How does an antibody grip a surface that is oily in one place and polar in the next? This largely helical site on the lactose-specific IIa component of the PTS system mixes methionine, phenylalanine and isoleucine with glutamine, histidine and charged residues. A binder must cover the hydrocarbon while finding partners for any polar groups it shields from water.

The target sequence: MICFQIISSSGAAKSSYIEAMRYARKFDFEKAEELIEEGKKEYLKAHEAHSELIYKETNGEKIDFSLILMHAEDQLMAADNFRLICEENISILKLVKDLK

The starting antibody Fv: VH: QVQLVQSGAEVKKPGSSVKVSCKASGYTFTDYFIEWVRQAPGQGLEWMGIILTSRGLAYYNQRFKGRVTITADESTSTAYMELSSLRSEDTAVYYCARGARPNSRIPALWGQGTLVTVSS VL: DIVMTQTPLSLSVTPGQPASISCRSSQSLLRSTGYTYLHWYLQKPGQSPQLLIYEADKRFSGVPDRFSGSGSGTDFTLKISRVEAEDVGVYYCMQNDYDSATFGQGTKLEIK

The two are predicted to dock like this:
């Protein structure tokens, strides 16, 4: 179930970052920043769940390989990558607004 | 319109299996988990499991381990729950549900329920 | 499994009066991020369950503001400030922490 929580919160973070970029494309940077902060909060939930897996393994509990675990790791990484892309996209869009 | 429409009521004998369908419409099926919950007559709700519809990966309540299989068919936007080795205690209404938002684990939109009756 | 215990199991209320339903978990549902994986549902007669409160104290879309949730850790409360006839049904708390989700036994609310 931990893996489903990682996937859930990572997906919510990605969705918030995508919506932030959509508002930034309309030059609504205030709404975009609110959505980035929402995405970061969801990312922290995913990171906490992932830390629970690390804690279990470090304390001698065997964490078996599974496709759901691999997917959870991929989604966590993807959510952080979308944050970086979102922040760069917004920086570019601020420059675009200044040229108009 | 967003909907989850389940298959019709079934009457089964002990020891057999049942497969309940949950057809999704009005949204992108693979963006949402599907969860299954059952309710015996006059009793409370019991969580059965969850599926990541995009990958067909499921997690089950350990109380059903070995008897429940949850699957998804992306091409028909349909989730399935199969319960094997049926007992009279498995008589219940079976619900599918999804979250209000993509990737939510909080059931918010529910199917109409499917009565499964197990009698000898 | 995390056991969810509701009290009372049955409640009879005069319309317009407040109602309060308690839910206790066998272990803490509070995570270090401050999120609590505790939710409330209403099942009206003959209907599928409907979400009322999520994450202990957040009202779901379309839920009247007479419904409120509170609590932390192991003890949670659903309150209805003024019970109306349409509030009749069975109320369930649910936890969906990192293990299998579990529901409380339910609390049947009736109108006097």
């Amino acid at each position: 179930m931990i893996c489903f929580q990682i996937i859930s919160s990572s997906g919510a973070a990605k969705s918030s970052y995508i919506e932030a970029m959509r508002y930034a494309r309309k030059f609504d940077f205030e709404k975009a920043e609110e959505l980035i902060e929402e995405g970061k909060k969801e990312y922290l939930k995913a990171h906490e769940a992932h830390s629970e897996l690390i804690y279990k393994e470090t304390n001698g509990e065997k964490i078996d390989f599974s496709l759901i675990l691999m997917h959870a790791e991929d989604q966590l990484m993807a959510a952080d990558n979308f944050r970086l892309i979102c922040e760069e996209n917004i920086s570019i869009l601020k420059l675009v607004k200044d040229l108009k | 319109q967003v909907q989850l429409v389940q298959s019709g009521a079934e009457v089964k004998k002990p020891g057999s299996s049942v497969k309940v369908s949950c057809k999704a419409s009005g949204y992108t099926f693979t963006d949402y988990f599907i969860e299954w919950v059952r309710q015996a007559p006059g009793q409370g709700l019991e969580w059965m499991g969850i599926i990541l519809t995009s990958r067909g990966l499921a997690y089950y309540n350990q109380r059903f381990k070995g008897r429940v299989t949850i699957t998804a068919d992306e091409s028909t936007s349909t989730a399935y729950m199969e319960l094997s080795s049926l007992r009279s205690e498995d008589t219940a209404v079976y619900y599918c549900a999804r979250g209000a938002r993509p990737n939510s684990r909080i059931p918010a939109l529910w199917g109409q329920g499917t009565l499964v009756t197990v009698s000898s | 499994d995390i056991v969810m215990t509701q009290t009372p199991l049955s409640l009879s209320v005069t319309p317009g009066q407040p109602a309060s339903i308690s839910c206790r978990s066998s272990q803490s549902l509070l995570r270090s991020t401050g999120y609590t994986y505790l939710h409330w549902y209403l099942q009206k007669p003959g209907q599928s369950p409907q979400l009322l409160i999520y994450e202990a104290d957040k009202r779901f879309s379309g839920v009247p503001d007479r419904f409120s949730g509170s609590g932390s850790g192991t003890d949670f409360t659903l309150k209805i400030s003024r019970v109306e006839a349409e509030d009749v049904g069975v109320y369930y708390c649910m936890q969906n922490d990192y293990d299998s989700a579990t529901f409380g036994q339910g609390t049947k609310l009736e109108i006097k």

Residues are numbered sequentially along each chain, not by an antibody convention. Every structure and effect on binding here is a computed prediction, not a measurement. Each variant is built on and compared with the incumbent, the best design so far.

## Heavy-chain 105 and light-chain 99

What happens when two charged residues turn aliphatic, in heavy-chain p.Arg105Leu + light-chain p.Asp99Ile? Predicted binding is about the same, so the starting design stays. In CDR-H3, Arg105 lies against target Met1, Phe4, Gln5 and Ser8 and hydrogen-bonds to Gln5. Leucine keeps only the packing with Gln5 and Ser8. In CDR-L3, either residue at 99 merely grazes target Met1. The contacts do not explain why the losses cost so little.

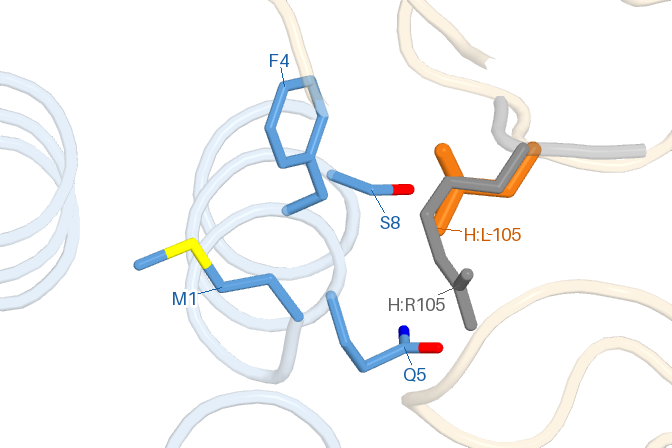
Heavy-chain p.Arg105Leu, with the old side chain gray, the new one orange, and target Met1, Phe4, Gln5 and Ser8 blue. Dashes in these pictures mark polar contacts in a single prediction; the text follows the consensus of the predictions, so the two can differ.

## Light-chain 98

Does a larger ring in CDR-L3, light-chain p.Tyr98Trp, matter? The variant ranks about level and is set aside. Both rings contact target Ile2, Gln5, Ala49 and Glu52. Tryptophan adds Glu48 but gives up tyrosine's hydrogen bond to the Ala49 backbone, plausibly an even trade.

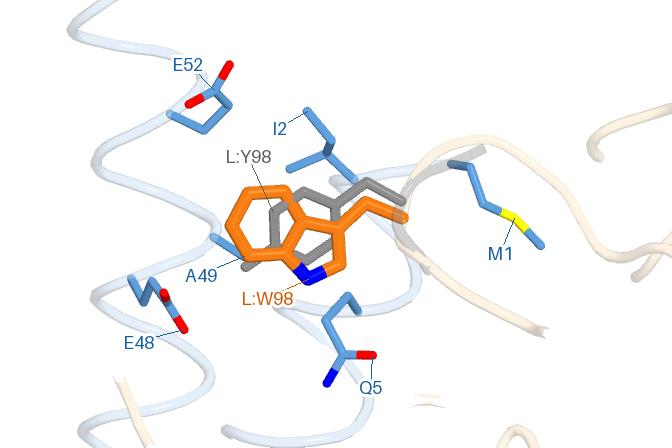
Light-chain p.Tyr98Trp beside target Ile2, Gln5, Glu48, Ala49 and Glu52.

## Heavy-chain 105

How does a bulky aromatic compare with arginine, in heavy-chain p.Arg105Trp? It is expected to hurt and is dropped. Tryptophan rests on target Gln5 alone, losing the hydrogen bond there and the contacts with Met1, Phe4 and Ser8. A rigid ring may follow this surface less well than a flexible chain with a polar tip.

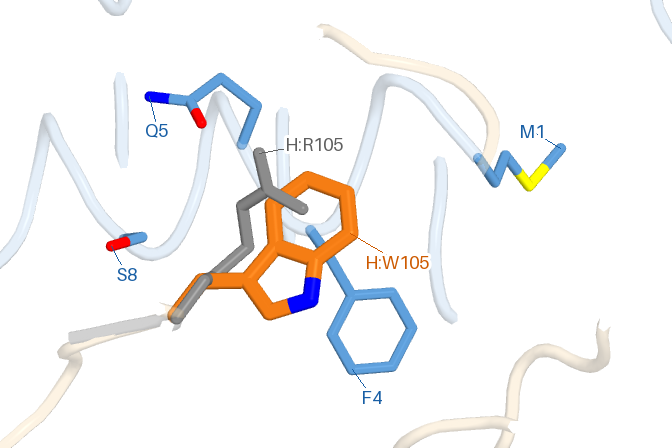
Heavy-chain p.Arg105Trp with target Met1, Phe4, Gln5 and Ser8.

## Heavy-chain 103 and light-chain 98

What comes of changing both CDR3 loops with heavy-chain p.Asn103Tyr + light-chain p.Tyr98Trp? The pair ranks higher and becomes the incumbent. Like asparagine, heavy-chain Tyr103 touches target Ser8 and Gly11 and hydrogen-bonds to Ser8 through its backbone. Light-chain Trp98 gains target Glu48 but lacks the hydrogen bonds to Ile2 and Ala49. Since tryptophan alone was neutral, Tyr103 probably contributes, by itself or through the pairing, though its contacts do not show how.

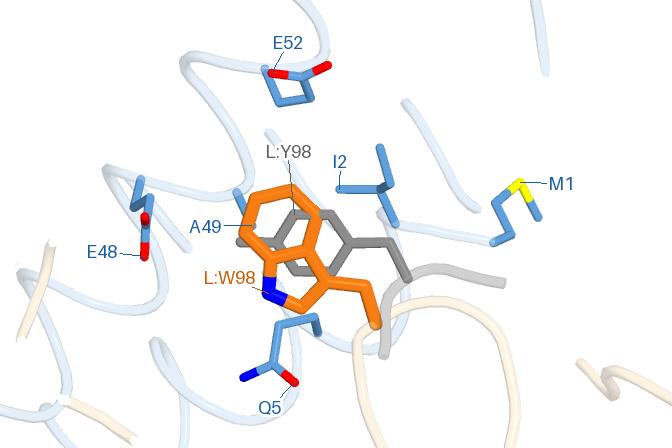
Light-chain p.Tyr98Trp, one of the paired mutations, near target Ile2, Gln5, Glu48, Ala49 and Glu52.

## Heavy-chain 57

What does an aromatic ring do in CDR-H2, with heavy-chain p.Leu57Phe? Predicted binding is stronger, and the mutation is carried forward. The incumbent's leucine reaches only target Ile68, whereas phenylalanine also meets Phe4, Leu67 and His71. Its broad face seems to span this patch of aliphatic and ring-bearing side chains more fully.

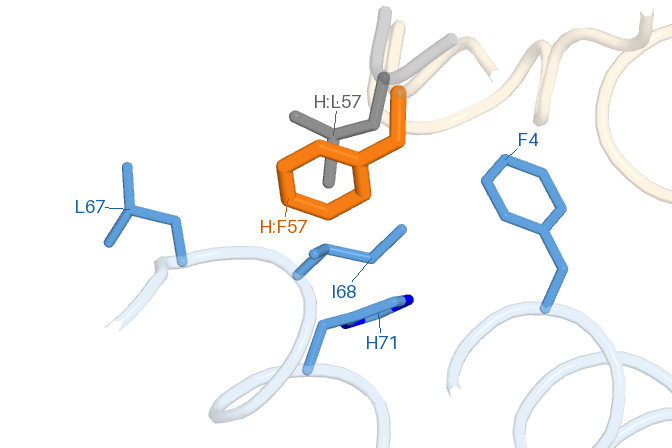
Heavy-chain p.Leu57Phe with target Phe4, Leu67, Ile68 and His71.

## Proline at heavy-chain 57

And a different kind of ring, heavy-chain p.Phe57Pro? This variant comes out behind in the prediction, so phenylalanine stays. Proline retains target Ile68 but loses Phe4, Leu67 and His71. Its short reach is the likely cause, and its constrained backbone may also disturb the loop.

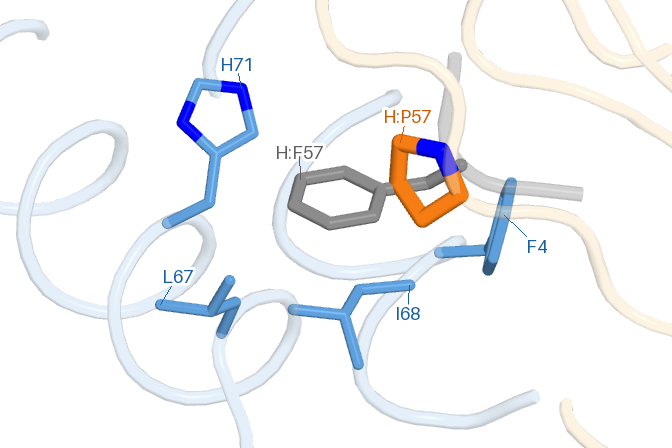
Heavy-chain p.Phe57Pro with target Phe4, Leu67, Ile68 and His71.

## Light-chain 99

What follows when a small acid becomes a large aromatic, in light-chain p.Asp99Trp? The ranking hardly moves, and aspartate is kept. In the current incumbent, Asp99 touches target Met1, Ile2 and Phe4 and hydrogen-bonds to the backbone from Ile2 through Gln5, a natural role for a carboxylate at the start of a helix. Tryptophan instead leans on target Ile2 and Lys56. New contacts from heavy-chain Trp47 and Ile50 to target Met1 may help offset the lost bonds.

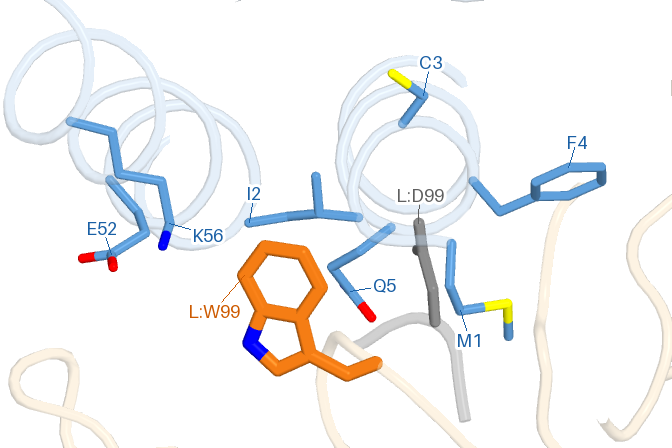
Light-chain p.Asp99Trp near target Met1 through Gln5, Glu52 and Lys56.

## Histidine at heavy-chain 105

Can another polar residue stand in for arginine, as in heavy-chain p.Arg105His? The variant is predicted to bind more weakly and is not kept. Histidine preserves the hydrogen bond to target Gln5 but loses contact with Ser8, suggesting that the bond is only part of what arginine offers.

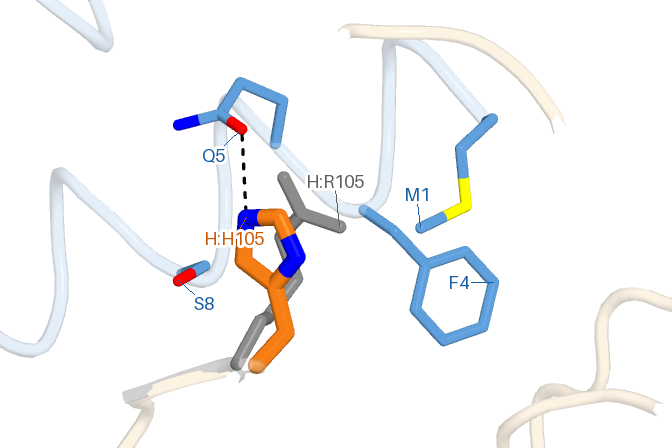
Heavy-chain p.Arg105His beside target Met1, Phe4, Gln5 and Ser8.

## Heavy-chain 57 and light-chain 33

How does heavy-chain p.Phe57Ile + light-chain p.Thr33Asn fare? It ranks lower, leaving the incumbent in place. Isoleucine holds target Phe4 and Ile68 but misses Leu67 and His71. In CDR-L1, asparagine gains a hydrogen bond to target Glu48 while losing threonine's contact with Leu44. Both mutations shed hydrophobic contact, and either could be responsible.

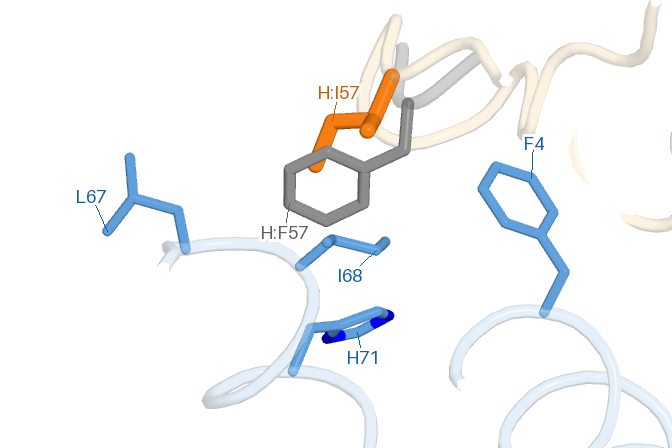
Heavy-chain p.Phe57Ile with target Phe4, Leu67, Ile68 and His71.

## Light-chain 101

Does a little more bulk in CDR-L3, light-chain p.Ala101Val, make a difference? It is expected to help, and this variant becomes the incumbent. Alanine has no consistent target contact, and valine only brushes Met1. However, heavy-chain Trp47 and Ile50 now settle against that methionine, while heavy-chain Phe57 loses target Phe4. The benefit may be indirect, with valine shaping the space around Met1.

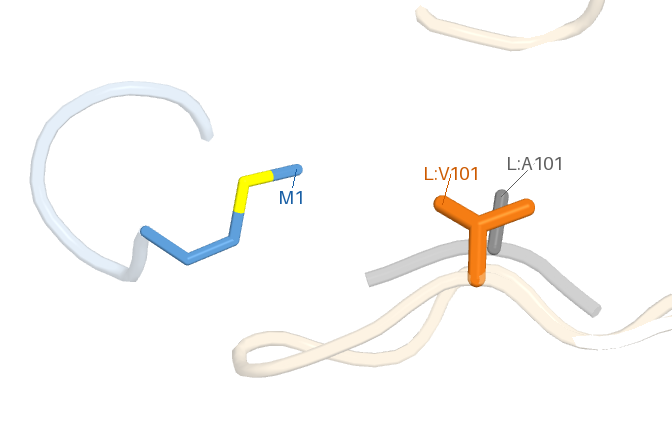
Light-chain p.Ala101Val near target Met1.

## Light-chain 32

What does an extra methyl group do in CDR-L1, with light-chain p.Ser32Thr? Predicted binding is essentially unchanged, and serine remains. Both residues hydrogen-bond to target Glu48 through backbone and side chain, so the shared hydroxyl and main chain appear to do the work.

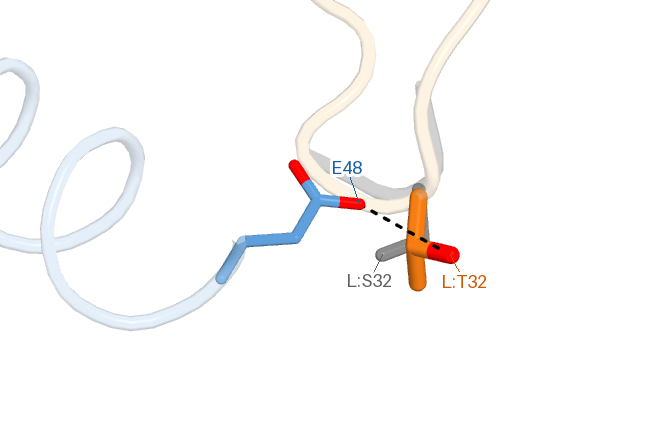
Light-chain p.Ser32Thr beside target Glu48.

## Heavy-chain 103

Does removing a hydroxyl matter in heavy-chain p.Tyr103Phe? The two designs rank about equally, and tyrosine stays. Phenylalanine keeps the packing against target Ser8 and Gly11, where glycine's lack of a side chain leaves room. The hydrogen bond to Ser8 survives because it comes from the binder's backbone, so the hydroxyl looks dispensable.

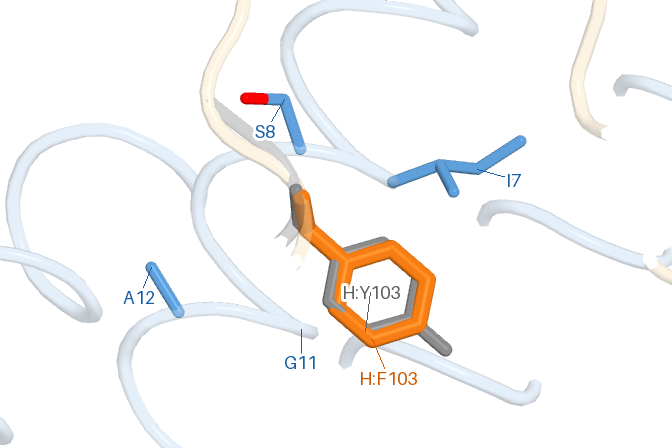
Heavy-chain p.Tyr103Phe with target Ile7, Ser8, Gly11 and Ala12.

## Heavy-chain 33 and 57

What about a larger ring and a new charge, heavy-chain p.Phe33Trp + p.Phe57Arg? Predicted binding is far weaker, and neither is retained. In CDR-H1, tryptophan keeps target Phe4 and Ser8 and adds Ile7. Arginine at 57 touches target Phe4 and Ile68 but abandons Leu67 and His71. Placing a charge on this oily patch may be costly, although crowding by tryptophan cannot be excluded.

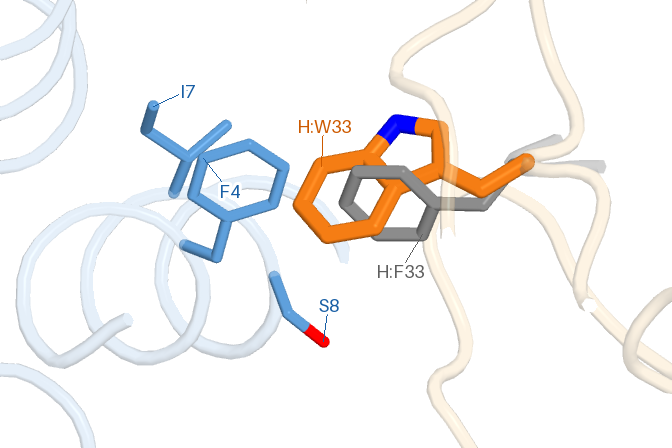
Heavy-chain p.Phe33Trp beside target Phe4, Ile7 and Ser8.

## Light-chain 98 and 100

How does CDR-L3 respond to light-chain p.Trp98Leu + p.Ser100Pro? The pair comes out behind in the prediction and is dropped. Tryptophan spans target Ile2, Gln5, Glu48, Ala49 and Glu52, whereas leucine finds no lasting contact. Proline loses serine's faint touch on target Met1, and heavy-chain Trp47 and Ile50 also release that residue. The missing ring, a reshaped loop or both could account for the result.

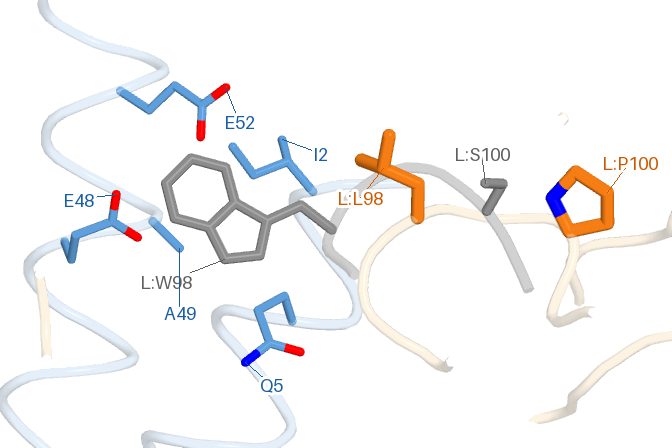
Light-chain p.Trp98Leu + p.Ser100Pro with target Ile2, Gln5, Glu48, Ala49 and Glu52.

## Heavy-chain 55 and light-chain 96

What happens with two shorter side chains, heavy-chain p.Arg55Leu + light-chain p.Asn96Ser? The variant ranks lower, and the incumbent holds. In CDR-H2, leucine still touches target His71 but cannot make arginine's hydrogen bond to it, and heavy-chain Phe57 loses His71 too. In CDR-L3, either residue at 96 only skims target Gln5. The changes around His71 are suggestive, but the mutations are not separated here.

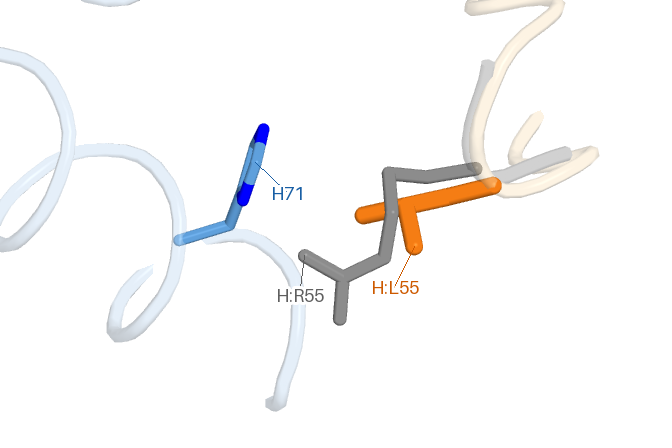
Heavy-chain p.Arg55Leu beside target His71.

## Heavy-chain 50 and 55

What if that leucine has another partner, in heavy-chain p.Ile50Val + p.Arg55Leu? This pair is also expected to hurt and is set aside. The smaller valine in CDR-H2 keeps target Phe4 but loses Met1, and the hydrogen bond to His71 disappears again. That shared loss points toward a role for Arg55, although it is never mutated alone.

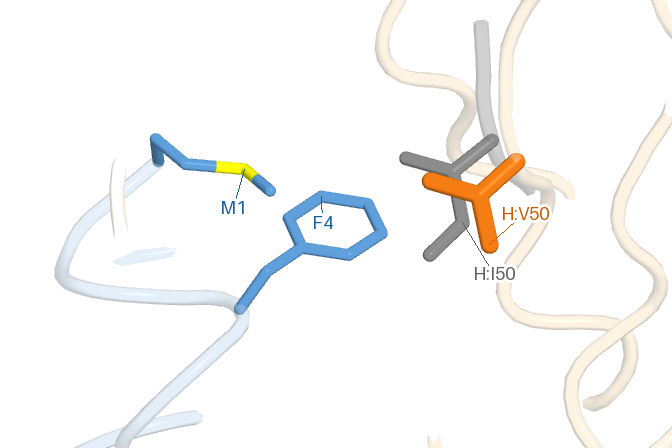
Heavy-chain p.Ile50Val with target Met1 and Phe4.

## Leucine at heavy-chain 105

How does heavy-chain p.Arg105Leu behave on its own? The variant is predicted to bind more weakly, so arginine stays. Leucine lies against target Gln5 and Ser8 without the Gln5 hydrogen bond. Read alongside histidine, this suggests that the position benefits from both the bond and the Ser8 contact. The earlier neutral result with leucine involved a second mutation and a different incumbent, either of which might have masked a cost.

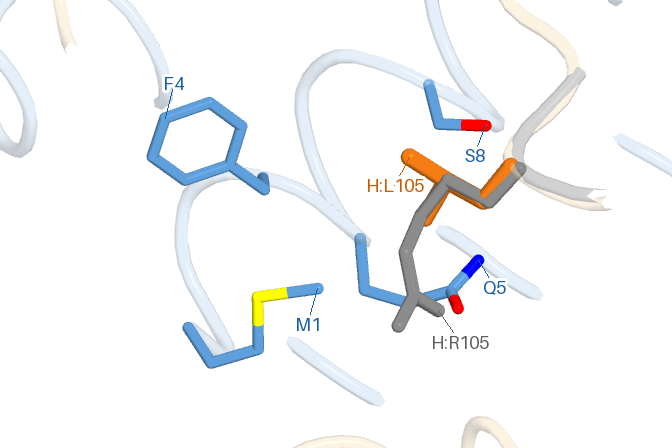
Heavy-chain p.Arg105Leu near target Met1, Phe4, Gln5 and Ser8.

## Light-chain 96

What does a longer amide do, in light-chain p.Asn96Gln? It ranks lower and is not adopted. Asparagine's marginal contact with target Gln5 disappears, and heavy-chain Ile50 loses target Met1, although other light-chain residues gain bonds to target Glu48 and Lys45. These mixed changes give no clear explanation.

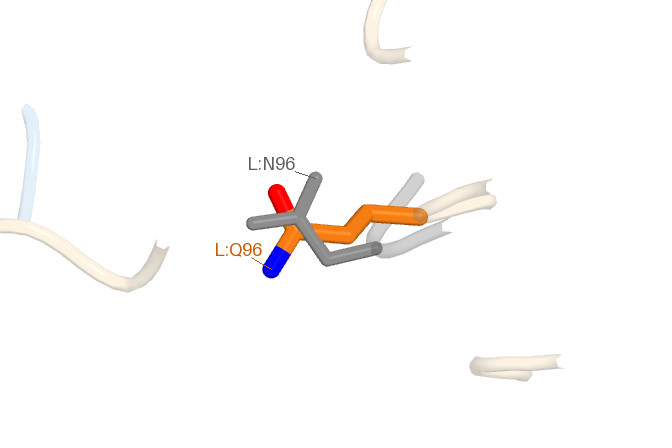
Light-chain p.Asn96Gln, with no target residue close enough to be drawn.

## The resulting design

The best design overall carries heavy-chain p.Leu57Phe + p.Asn103Tyr and light-chain p.Tyr98Trp + p.Ala101Val. It ranks far higher than the start, and its interface is predicted with confidence.

Its sequence: VH: QVQLVQSGAEVKKPGSSVKVSCKASGYTFTDYFIEWVRQAPGQGLEWMGIILTSRGFAYYNQRFKGRVTITADESTSTAYMELSSLRSEDTAVYYCARGARPYSRIPALWGQGTLVTVSS VL: DIVMTQTPLSLSVTPGQPASISCRSSQSLLRSTGYTYLHWYLQKPGQSPQLLIYEADKRFSGVPDRFSGSGSGTDFTLKISRVEAEDVGVYYCMQNDWDSVTFGQGTKLEIK

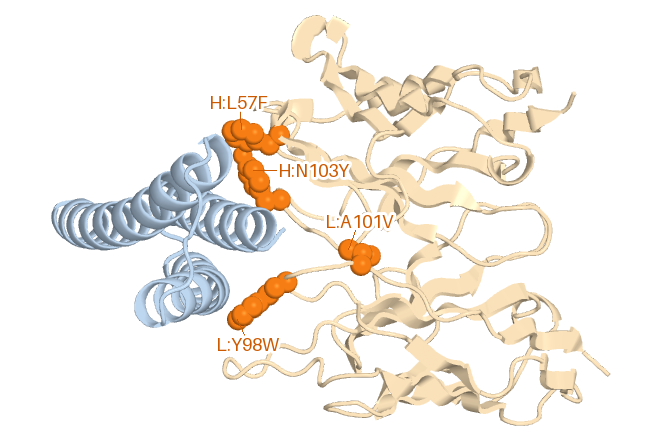
The final complex, with the target pale blue, the binder pale orange and the side chains that differ from the start as orange spheres.

What, then, does this target want? On its hydrophobic side, the predictions favor phenylalanine at heavy-chain 57, covering target Leu67, Ile68 and His71. Heavy-chain Phe33, Trp47, Ile50 and Tyr59 between them surround target Met1 and Phe4, apparently supported by valine at light-chain 101. Tyrosine or phenylalanine suits heavy-chain 103, over target Ser8 and Gly11, together with a large aromatic at light-chain 98, between target Ile2 and Glu52.

For the polar groups, the predictions favor keeping hydrogen-bond partners: heavy-chain Arg105 for target Gln5, probably heavy-chain Arg55 for target His71, and small hydroxyl residues at light-chain 32 and 33 for target Glu48. They disfavor tryptophan, histidine or leucine as a lone mutation at heavy-chain 105, proline at heavy-chain 57 and glutamine at light-chain 96. With less certainty, because the mutations come in pairs, they also argue against isoleucine or arginine at heavy-chain 57 and against giving up the ring at light-chain 98.